Substitutions in an antibody Fv against bacterial glutaredoxin

The target is a bacterial glutaredoxin: MTPKIEVYTTKTCPYCVRAKALLKSRSIAFQEITIDPNDDLQWDALERRSGMQTVPQIFVDGKILGGYTDLADLDARDRLESLKAG

The starting Fv, numbered sequentially along each chain: VH: QVQLVESGGGVVRPGRSLRLSCAASGFTISNFYMNWVRQAPGKGLEWVAYILPNVNLKYYRDSVKGRFTISRDDSKNTLYLQMNSLRTEDTAVYYCAREPLLSRLTEDSEGGLSVWGLGTTVTVSS VL: DIVMTQSPLSLSVTPGEPASISCRSSQSLVYSDGYSLLDWYLQKPGHSPQLLIYLASNRASGVPDRFSGSGSGTEYTLKISRVEAEDVGVYYCMQNLKDPLTFGQGTKLEIK

Backbone model:
Amino acid sequence: MTPKIEVYTTKTCPYCVRAKALLKSRSIAFQEITIDPNDDLQWDALERRSGMQTVPQIFVDGKILGGYTDLADLDARDRLESLKAG
Amino acid sequence: QVQLVESGGGVVRPGRSLRLSCAASGFTISNFYMNWVRQAPGKGLEWVAYILPNVNLKYYRDSVKGRFTISRDDSKNTLYLQMNSLRTEDTAVYYCAREPLLSRLTEDSEGGLSVWGLGTTVTVSS
Amino acid sequence: DIVMTQSPLSLSVTPGEPASISCRSSQSLVYSDGYSLLDWYLQKPGHSPQLLIYLASNRASGVPDRFSGSGSGTEYTLKISRVEAEDVGVYYCMQNLKDPLTFGQGTKLEIK
């Protein structure tokens, strides 16, 4: 069973670029969801889901995994293997 | 006060099942890796499985994969290990242990397996 | 799997004297940001394991300063500057860089 991966980003976000590149380099499929930086309602809704006020935000089956630093930590320890497409 | 308490151990014949519980207090288990580590009589420590913080991603040592299931009930702040098709080599004291993400270390949160329970004994014998 | 090899497997120490336990890994434990993902644990007789050292050299809360960890790459050392009676037990190193997590065989420390 392949988990559903969502990555919430903004248009100008260096850590979002790094997060997407990391996921791609590990053959992990994801849906990118771009937040309008001026839409306070989108930010409030995202924060209620995750407890985070920054991007990127990576979700696995609707639960918050974390941001780029969390993703990089898991990757360095080979702990993203179950997310790979195959 | 941070505490882990295991229960559910017992004596069973090979092929039977047991479910271990690890009740956590003083912290929210979904914020941490939660690990099971076992120790056969007179032997060293052996890692069994962990579950990631928040997400339902799970990892197992090869010898238990397909037979054991680690899980977490956030509403009860409790970790479980469902052990099916038990073998004599599964005989051990089973410990649960808390592990933080390295990216989230704080002055109150150390790296490594910093909090252990007291253990619960599983004996599989014919 | 990363194999963790401890030496010695047993040592007997006169109280007040130093002790040293080494741990070798079959591959580097250095994480990409320079940390070594190597822990030391003590299991006292009749007790569950307790963390002594994490990230190769950081003492856990409540661990006396006579315990120190050092090393990098594939070679790690736990030192006890002055052994006390309460230090008896089995010492384990563990790597947490790659799954499966693996422990050394253990080093039994006794007072003579």

Every structure and binding outcome here comes from prediction, and none has been measured.

Candidate 1. What does heavy-chain R104S, in CDR-H3, do to the starting design?

Prediction: It is computed to be strongly unfavorable. The arginine forms a salt bridge with D70 on a target helix. Serine is short and uncharged, and with it the Fv cannot be placed reliably, which suggests that this charge pair is an anchor. The starting sequence remains the working design.

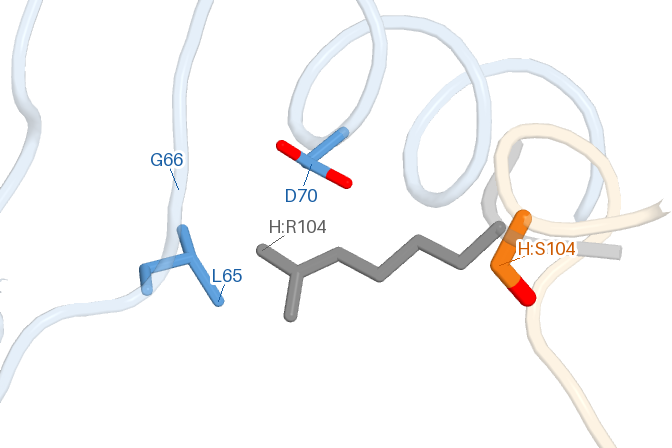
Heavy-chain R104S, with the old side chain in gray, the new one in orange, and target L65, G66 and D70 in blue. The close-ups each come from a single predicted structure, whose polar contacts are dashed; some don't hold up in repeat predictions, and the text doesn't count them.

Candidate 2. How does heavy-chain Y33E+L101T+L102P with light-chain K98R fare?

Prediction: The set is expected to hurt. In the working design, heavy-chain Y33 hydrogen-bonds to target R79, heavy-chain L102 rests against target R77, and light-chain K98 against target D78. The candidate has no dependable pose. Losing the tyrosine or constraining CDR-H3 with proline could be responsible, but the effects cannot be separated.

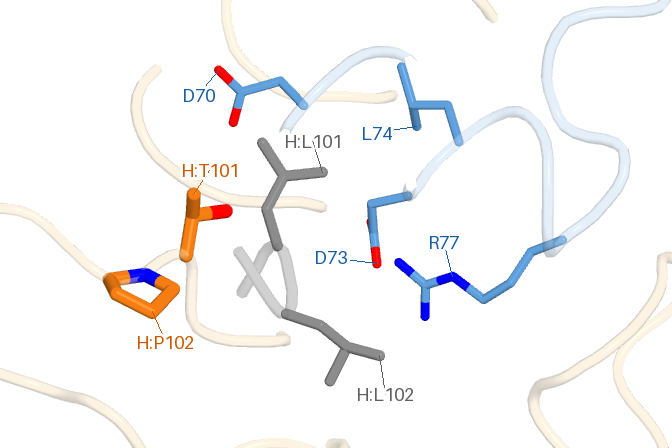
Heavy-chain L101T+L102P laid onto the earlier design's pose, beside target D70, D73, L74 and R77.

Candidate 3. What follows from heavy-chain N54D, in CDR-H2?

Prediction: It is expected to hurt badly. The asparagine only grazes target K63 and I64, yet the similarly sized aspartate leaves the binding mode uncertain. Such light contacts do not explain so large a loss.

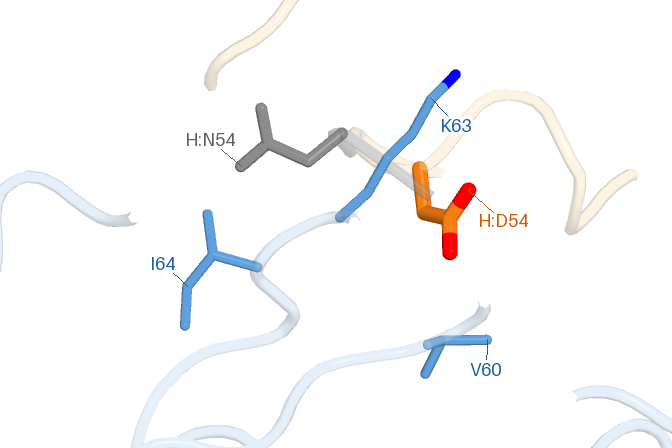
Heavy-chain N54D beside target V60, K63 and I64.

Candidate 4. What about light-chain K98E, in CDR-L3?

Prediction: This charge reversal is computed to be highly unfavorable. The lysine lies against target D78, and with glutamate no convincing complex emerges. Repulsion between the two carboxylates is a likely cause.

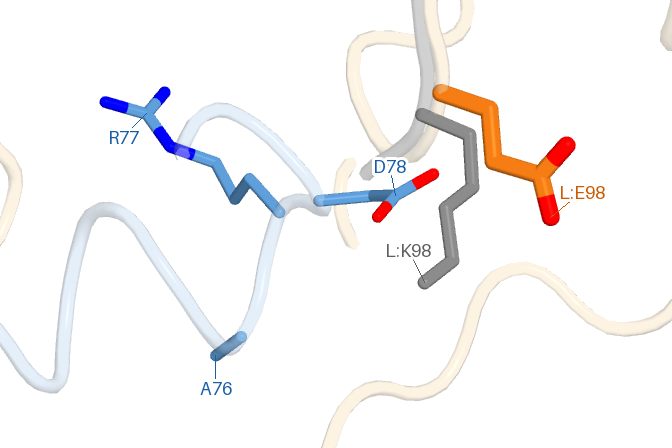
Light-chain K98E beside target A76, R77 and D78.

Candidate 5. What happens with heavy-chain L101D+R104L+G111Y and light-chain D99T?

Prediction: Together they are expected to hurt greatly. Heavy-chain R104 gives up its salt bridge to target D70, light-chain D99 gives up its bridge to target R79, and heavy-chain D101 brings an acid near target D70 and D73. Any of these might explain why the model settles on no pose.

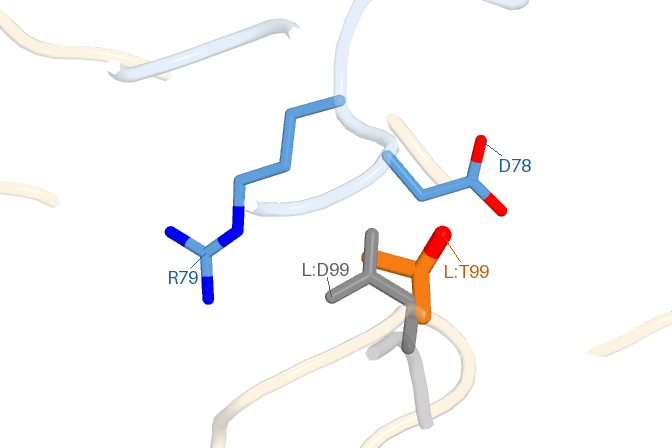
Light-chain D99T beside target D78 and R79.

Candidate 6. How does light-chain L97G, in CDR-L3, compare?

Prediction: It is computed to be unfavorable. The leucine just brushes target A76 and R77, but without it the docking becomes unreliable. Glycine may loosen the loop or remove useful bulk.

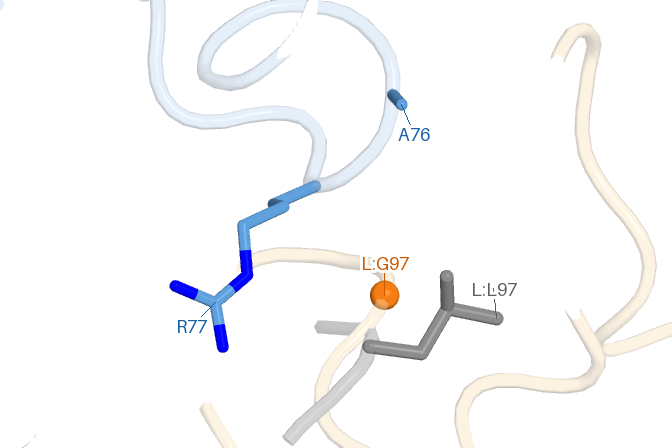
Light-chain L97G beside target A76 and R77.

Candidate 7. What comes of heavy-chain L52N+S103V+R104P with light-chain D99T?

Prediction: The combination is computed to be very unfavorable. It replaces the heavy-chain side chains that pack against target L74 and make a hydrogen bond and a salt bridge to target D70, along with the light-chain charge partner of target R79. No trustworthy pose remains, and no single substitution can be blamed.

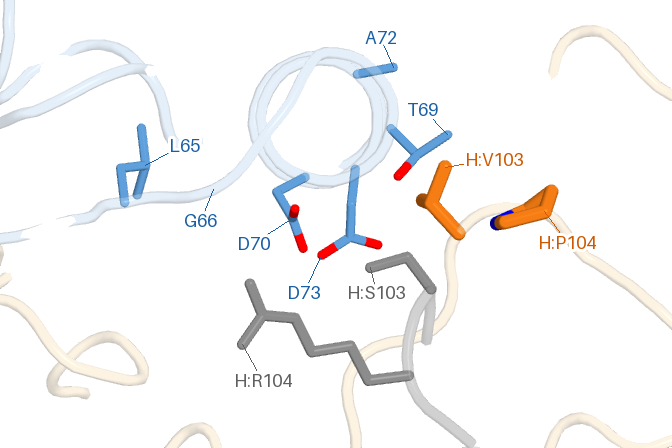
Heavy-chain S103V+R104P beside target L65, T69, D70 and D73.

Candidate 8. What is the effect of heavy-chain Y33R+L101Y?

Prediction: The pair is expected to hurt severely. In CDR-H1, a hydrogen-bond partner of target R79 becomes a positive charge that may repel it. In CDR-H3, a large ring may crowd target D70 and D73. Both are inferences, since the candidate's placement is unresolved.

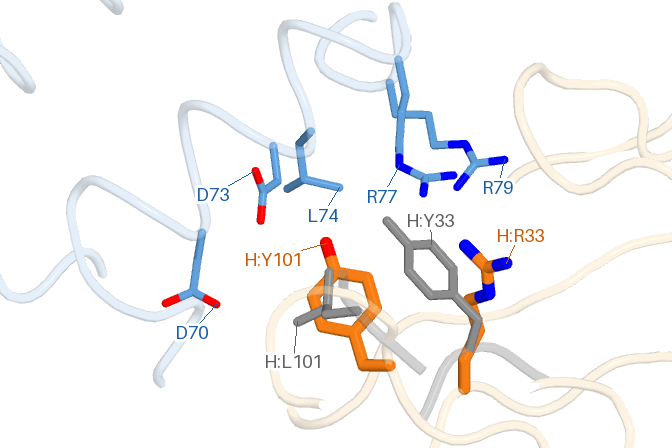
Heavy-chain Y33R+L101Y beside target D70, D73, L74, R77 and R79.

Candidate 9. How does heavy-chain L101M+T106D, in CDR-H3, fare?

Prediction: It is computed to be strongly favorable and becomes the working design. Where leucine only skimmed target D70 and D73, methionine packs against target D70 and L74. Heavy-chain N54 and R104 also gain hydrogen bonds to the target backbone, at I64 and L65 respectively. Heavy-chain position 106 has no lasting contact before or after, so the long, flexible methionine is the likelier contributor, though it is never tested alone.

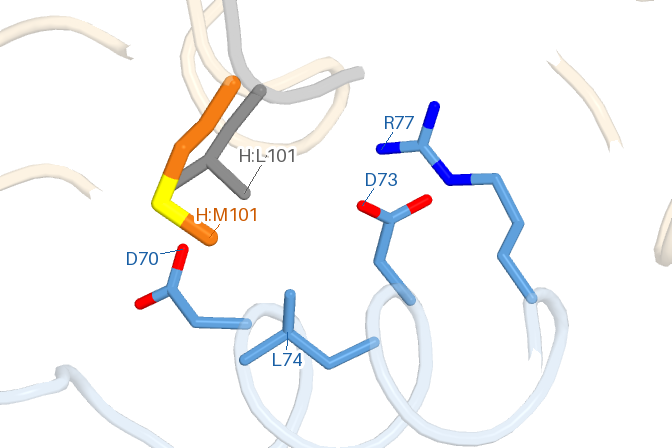
Heavy-chain L101M beside target D70, D73, L74 and R77.

Candidate 10. What does heavy-chain I29L, in CDR-H1, do?

Prediction: It is computed to be about neutral and is not kept. Neither isomer engages the target steadily. Elsewhere, light-chain Y31 gains packing against target R77 while the new hydrogen bonds to the target backbone disappear, changes that may offset each other.

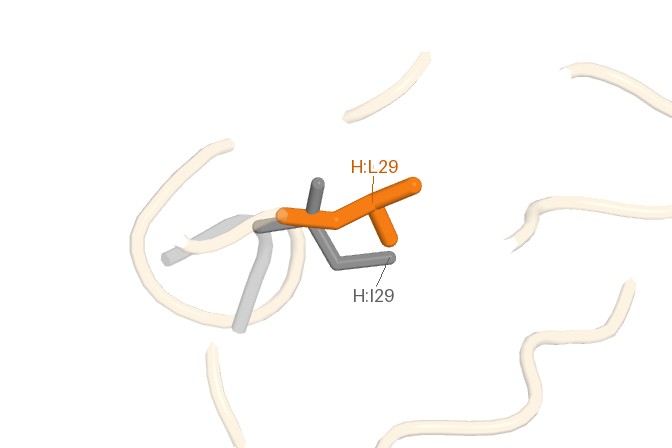
Heavy-chain I29L, with no target residue close enough to draw.

Candidate 11. What about heavy-chain G111Y, in CDR-H3, on its own?

Prediction: It is expected to help and is carried forward. Glycine makes no steady contact, whereas tyrosine reaches target R77 with a hydrogen bond, and heavy-chain R104 adds packing against target D70. The same substitution appears in candidate 5, so an unfavorable group can contain a change that is useful in another setting.

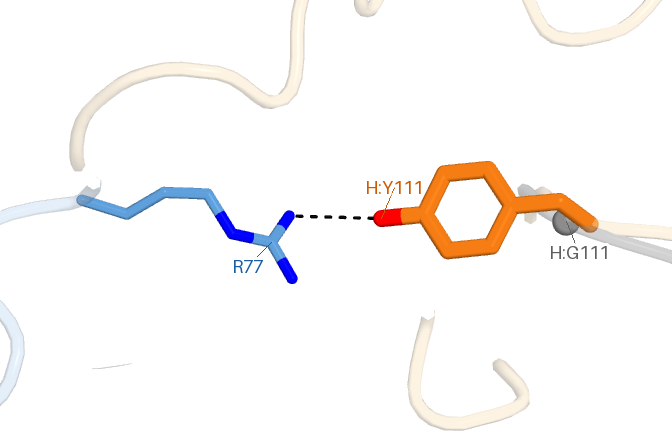
Heavy-chain G111Y beside target R77.

Candidate 12. What follows from light-chain Y35K, in CDR-L1?

Prediction: It is expected to make little difference, and the working design stands. Neither side chain holds a contact with the target. Heavy-chain L102 picks up packing against target R77, without evident benefit.

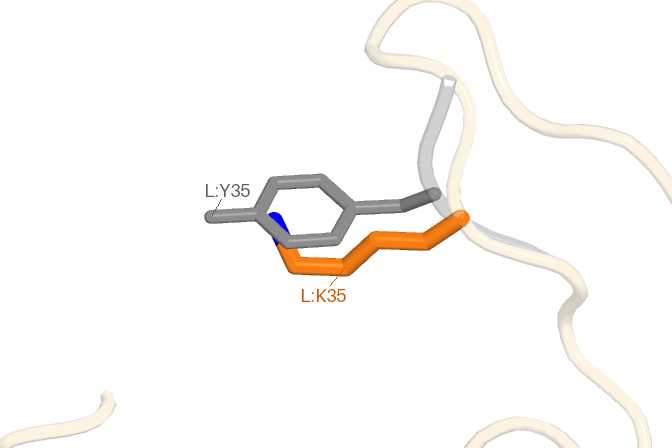
Light-chain Y35K, with no target residue close enough to draw.

Candidate 13. How does heavy-chain Y33W+S103K+Y111Q with light-chain K98Q compare?

Prediction: This set is computed to be strongly unfavorable. The replaced heavy-chain residues hydrogen-bond to target R79, D70 and R77 respectively. Light-chain K98 by now forms a salt bridge with target D78 and a hydrogen bond to the backbone of target A76. Disturbing so many polar contacts at once plausibly explains why no clear binding mode survives.

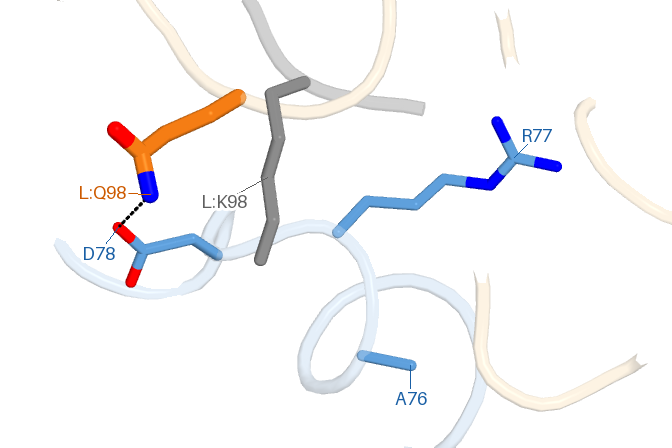
Light-chain K98Q beside target A76, R77 and D78.

Candidate 14. What happens with heavy-chain Y111F and light-chain K98Q?

Prediction: They are expected to hurt. Phenylalanine lacks the hydroxyl for a hydrogen bond and hardly meets target R77. Glutamine keeps none of the lysine's steady contacts with target A76, R77 and D78. The hydroxyl and the positive charge may both matter, in unknown shares.

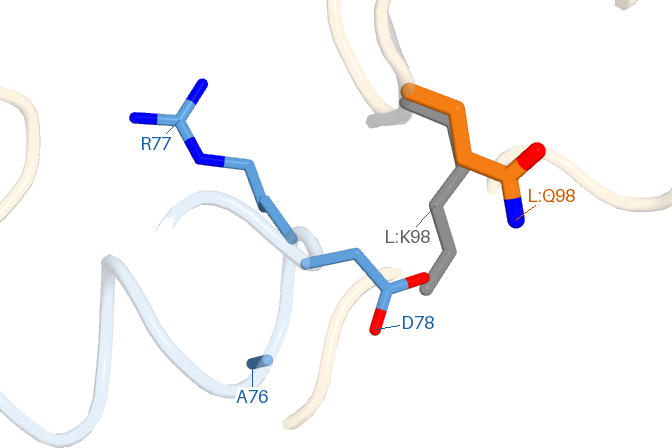
Light-chain K98Q with target A76, R77 and D78.

Candidate 15. What comes of heavy-chain I29L+F32Y+Y33W with light-chain K98R?

Prediction: These are expected to hurt greatly, conservative as they look. Heavy-chain I29 and F32 have no steady target contact, but heavy-chain Y33 bonds to target R79 and light-chain K98 pairs with target D78. Tryptophan and arginine may not reproduce those geometries, though the pose is too uncertain to tell.

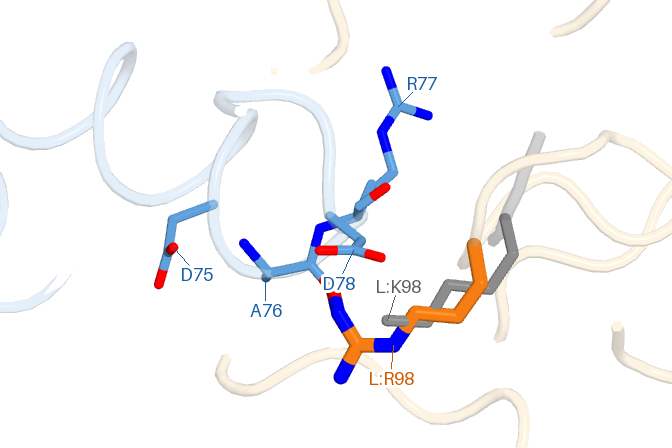
Light-chain K98R beside target D75, A76, R77 and D78.

Candidate 16. What is the effect of heavy-chain Y59T with light-chain Y31H+Y35K+L97W?

Prediction: The set is computed to be favorable, and all four enter the working design. Light-chain W97 packs against target A76 and R77, where leucine only grazed R77. Light-chain H31 keeps the hydrogen bond to target D73 but not the tyrosine's packing, and light-chain K35 has no steady contact. Heavy-chain T59 gives up the tyrosine's hold on target R79, and light-chain L37 loses its packing on target R77. The broad tryptophan ring may outweigh these losses, but no candidate isolates it.

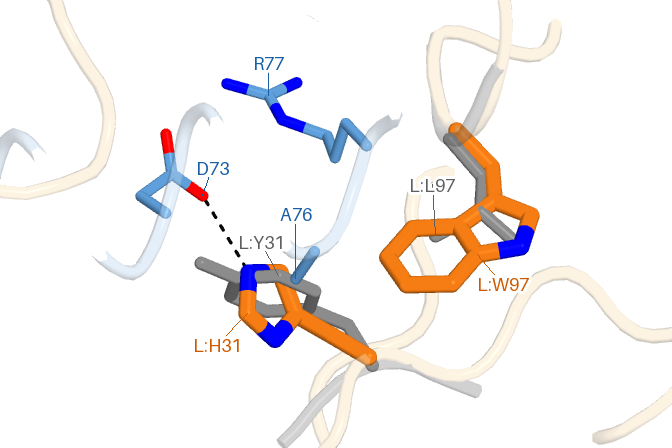
Light-chain Y31H+L97W beside target D73, A76 and R77.

Candidate 17. How does heavy-chain L52M+V55Y+S103T with light-chain W97D fare?

Prediction: It is computed to be highly unfavorable and is dropped. Heavy-chain M52 adds packing on target L65, heavy-chain T103 adds target T69 and D73, and heavy-chain Y55 trades target K63 and L65 for L83. However, light-chain D97 scarcely reaches target A76 and R77. Heavy-chain N54 also loses its bond to the target backbone, and heavy-chain M101 and R104 lose packing on target L74 and D70 respectively. The new contacts seem to come at the cost of more valuable ones.

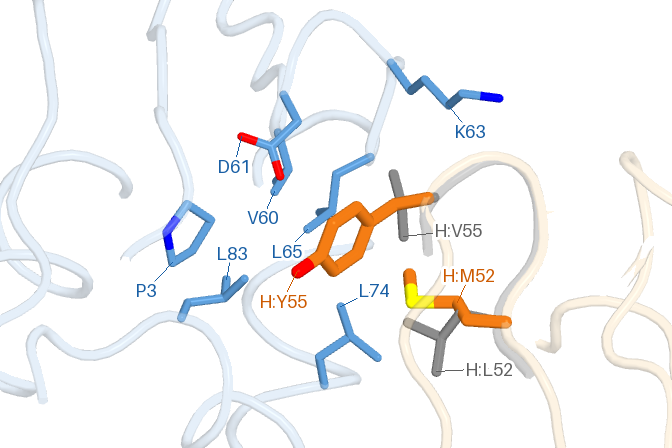
Heavy-chain L52M+V55Y beside target V60, K63, L65, L74 and L83.

The best design overall is candidate 16, which carries heavy-chain Y59T+L101M+T106D+G111Y and light-chain Y31H+Y35K+L97W. It is computed to be far more favorable than the start, and its interface is modelled with confidence.

Its sequence: VH: QVQLVESGGGVVRPGRSLRLSCAASGFTISNFYMNWVRQAPGKGLEWVAYILPNVNLKTYRDSVKGRFTISRDDSKNTLYLQMNSLRTEDTAVYYCAREPMLSRLDEDSEYGLSVWGLGTTVTVSS VL: DIVMTQSPLSLSVTPGEPASISCRSSQSLVHSDGKSLLDWYLQKPGHSPQLLIYLASNRASGVPDRFSGSGSGTEYTLKISRVEAEDVGVYYCMQNWKDPLTFGQGTKLEIK

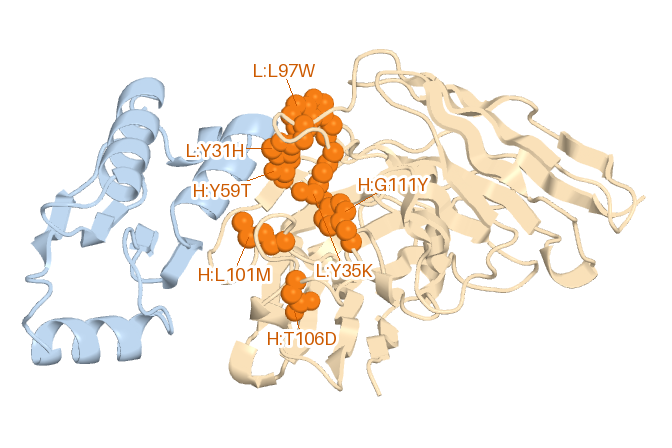
The whole final complex, with the target in pale blue, the binder in pale orange, and side chains that differ from the start as orange spheres.

The predictions favor a binder that matches the charges along the target from D70 to R79. That means arginine at heavy-chain 104 for target D70, lysine at light-chain 98 for target D78, and aspartate at light-chain 99 for target R79. Hydrogen bonds surround these pairs: heavy-chain Y33 and Y50 and light-chain N96 to target R79, heavy-chain Y111 to target R77, heavy-chain S103 to target D70, and light-chain H31 to target D73.

For packing, they favor flexible methionine at heavy-chain 101 against target D70 and L74, and a large aromatic at light-chain 97 over target A76 and R77, although both arrive with other substitutions. Aliphatic heavy-chain L52, V55 and L57 cover target L74, V60, L65 and L83, while neutral heavy-chain N54 bonds to the backbone of target I64.

The clearest things to avoid, each seen alone, are serine in place of heavy-chain R104, an acid at heavy-chain 54 or light-chain 98, and glycine at light-chain 97. Replacing heavy-chain Y33 or S103 or light-chain D99 also looks risky, though that evidence comes only from combined substitutions.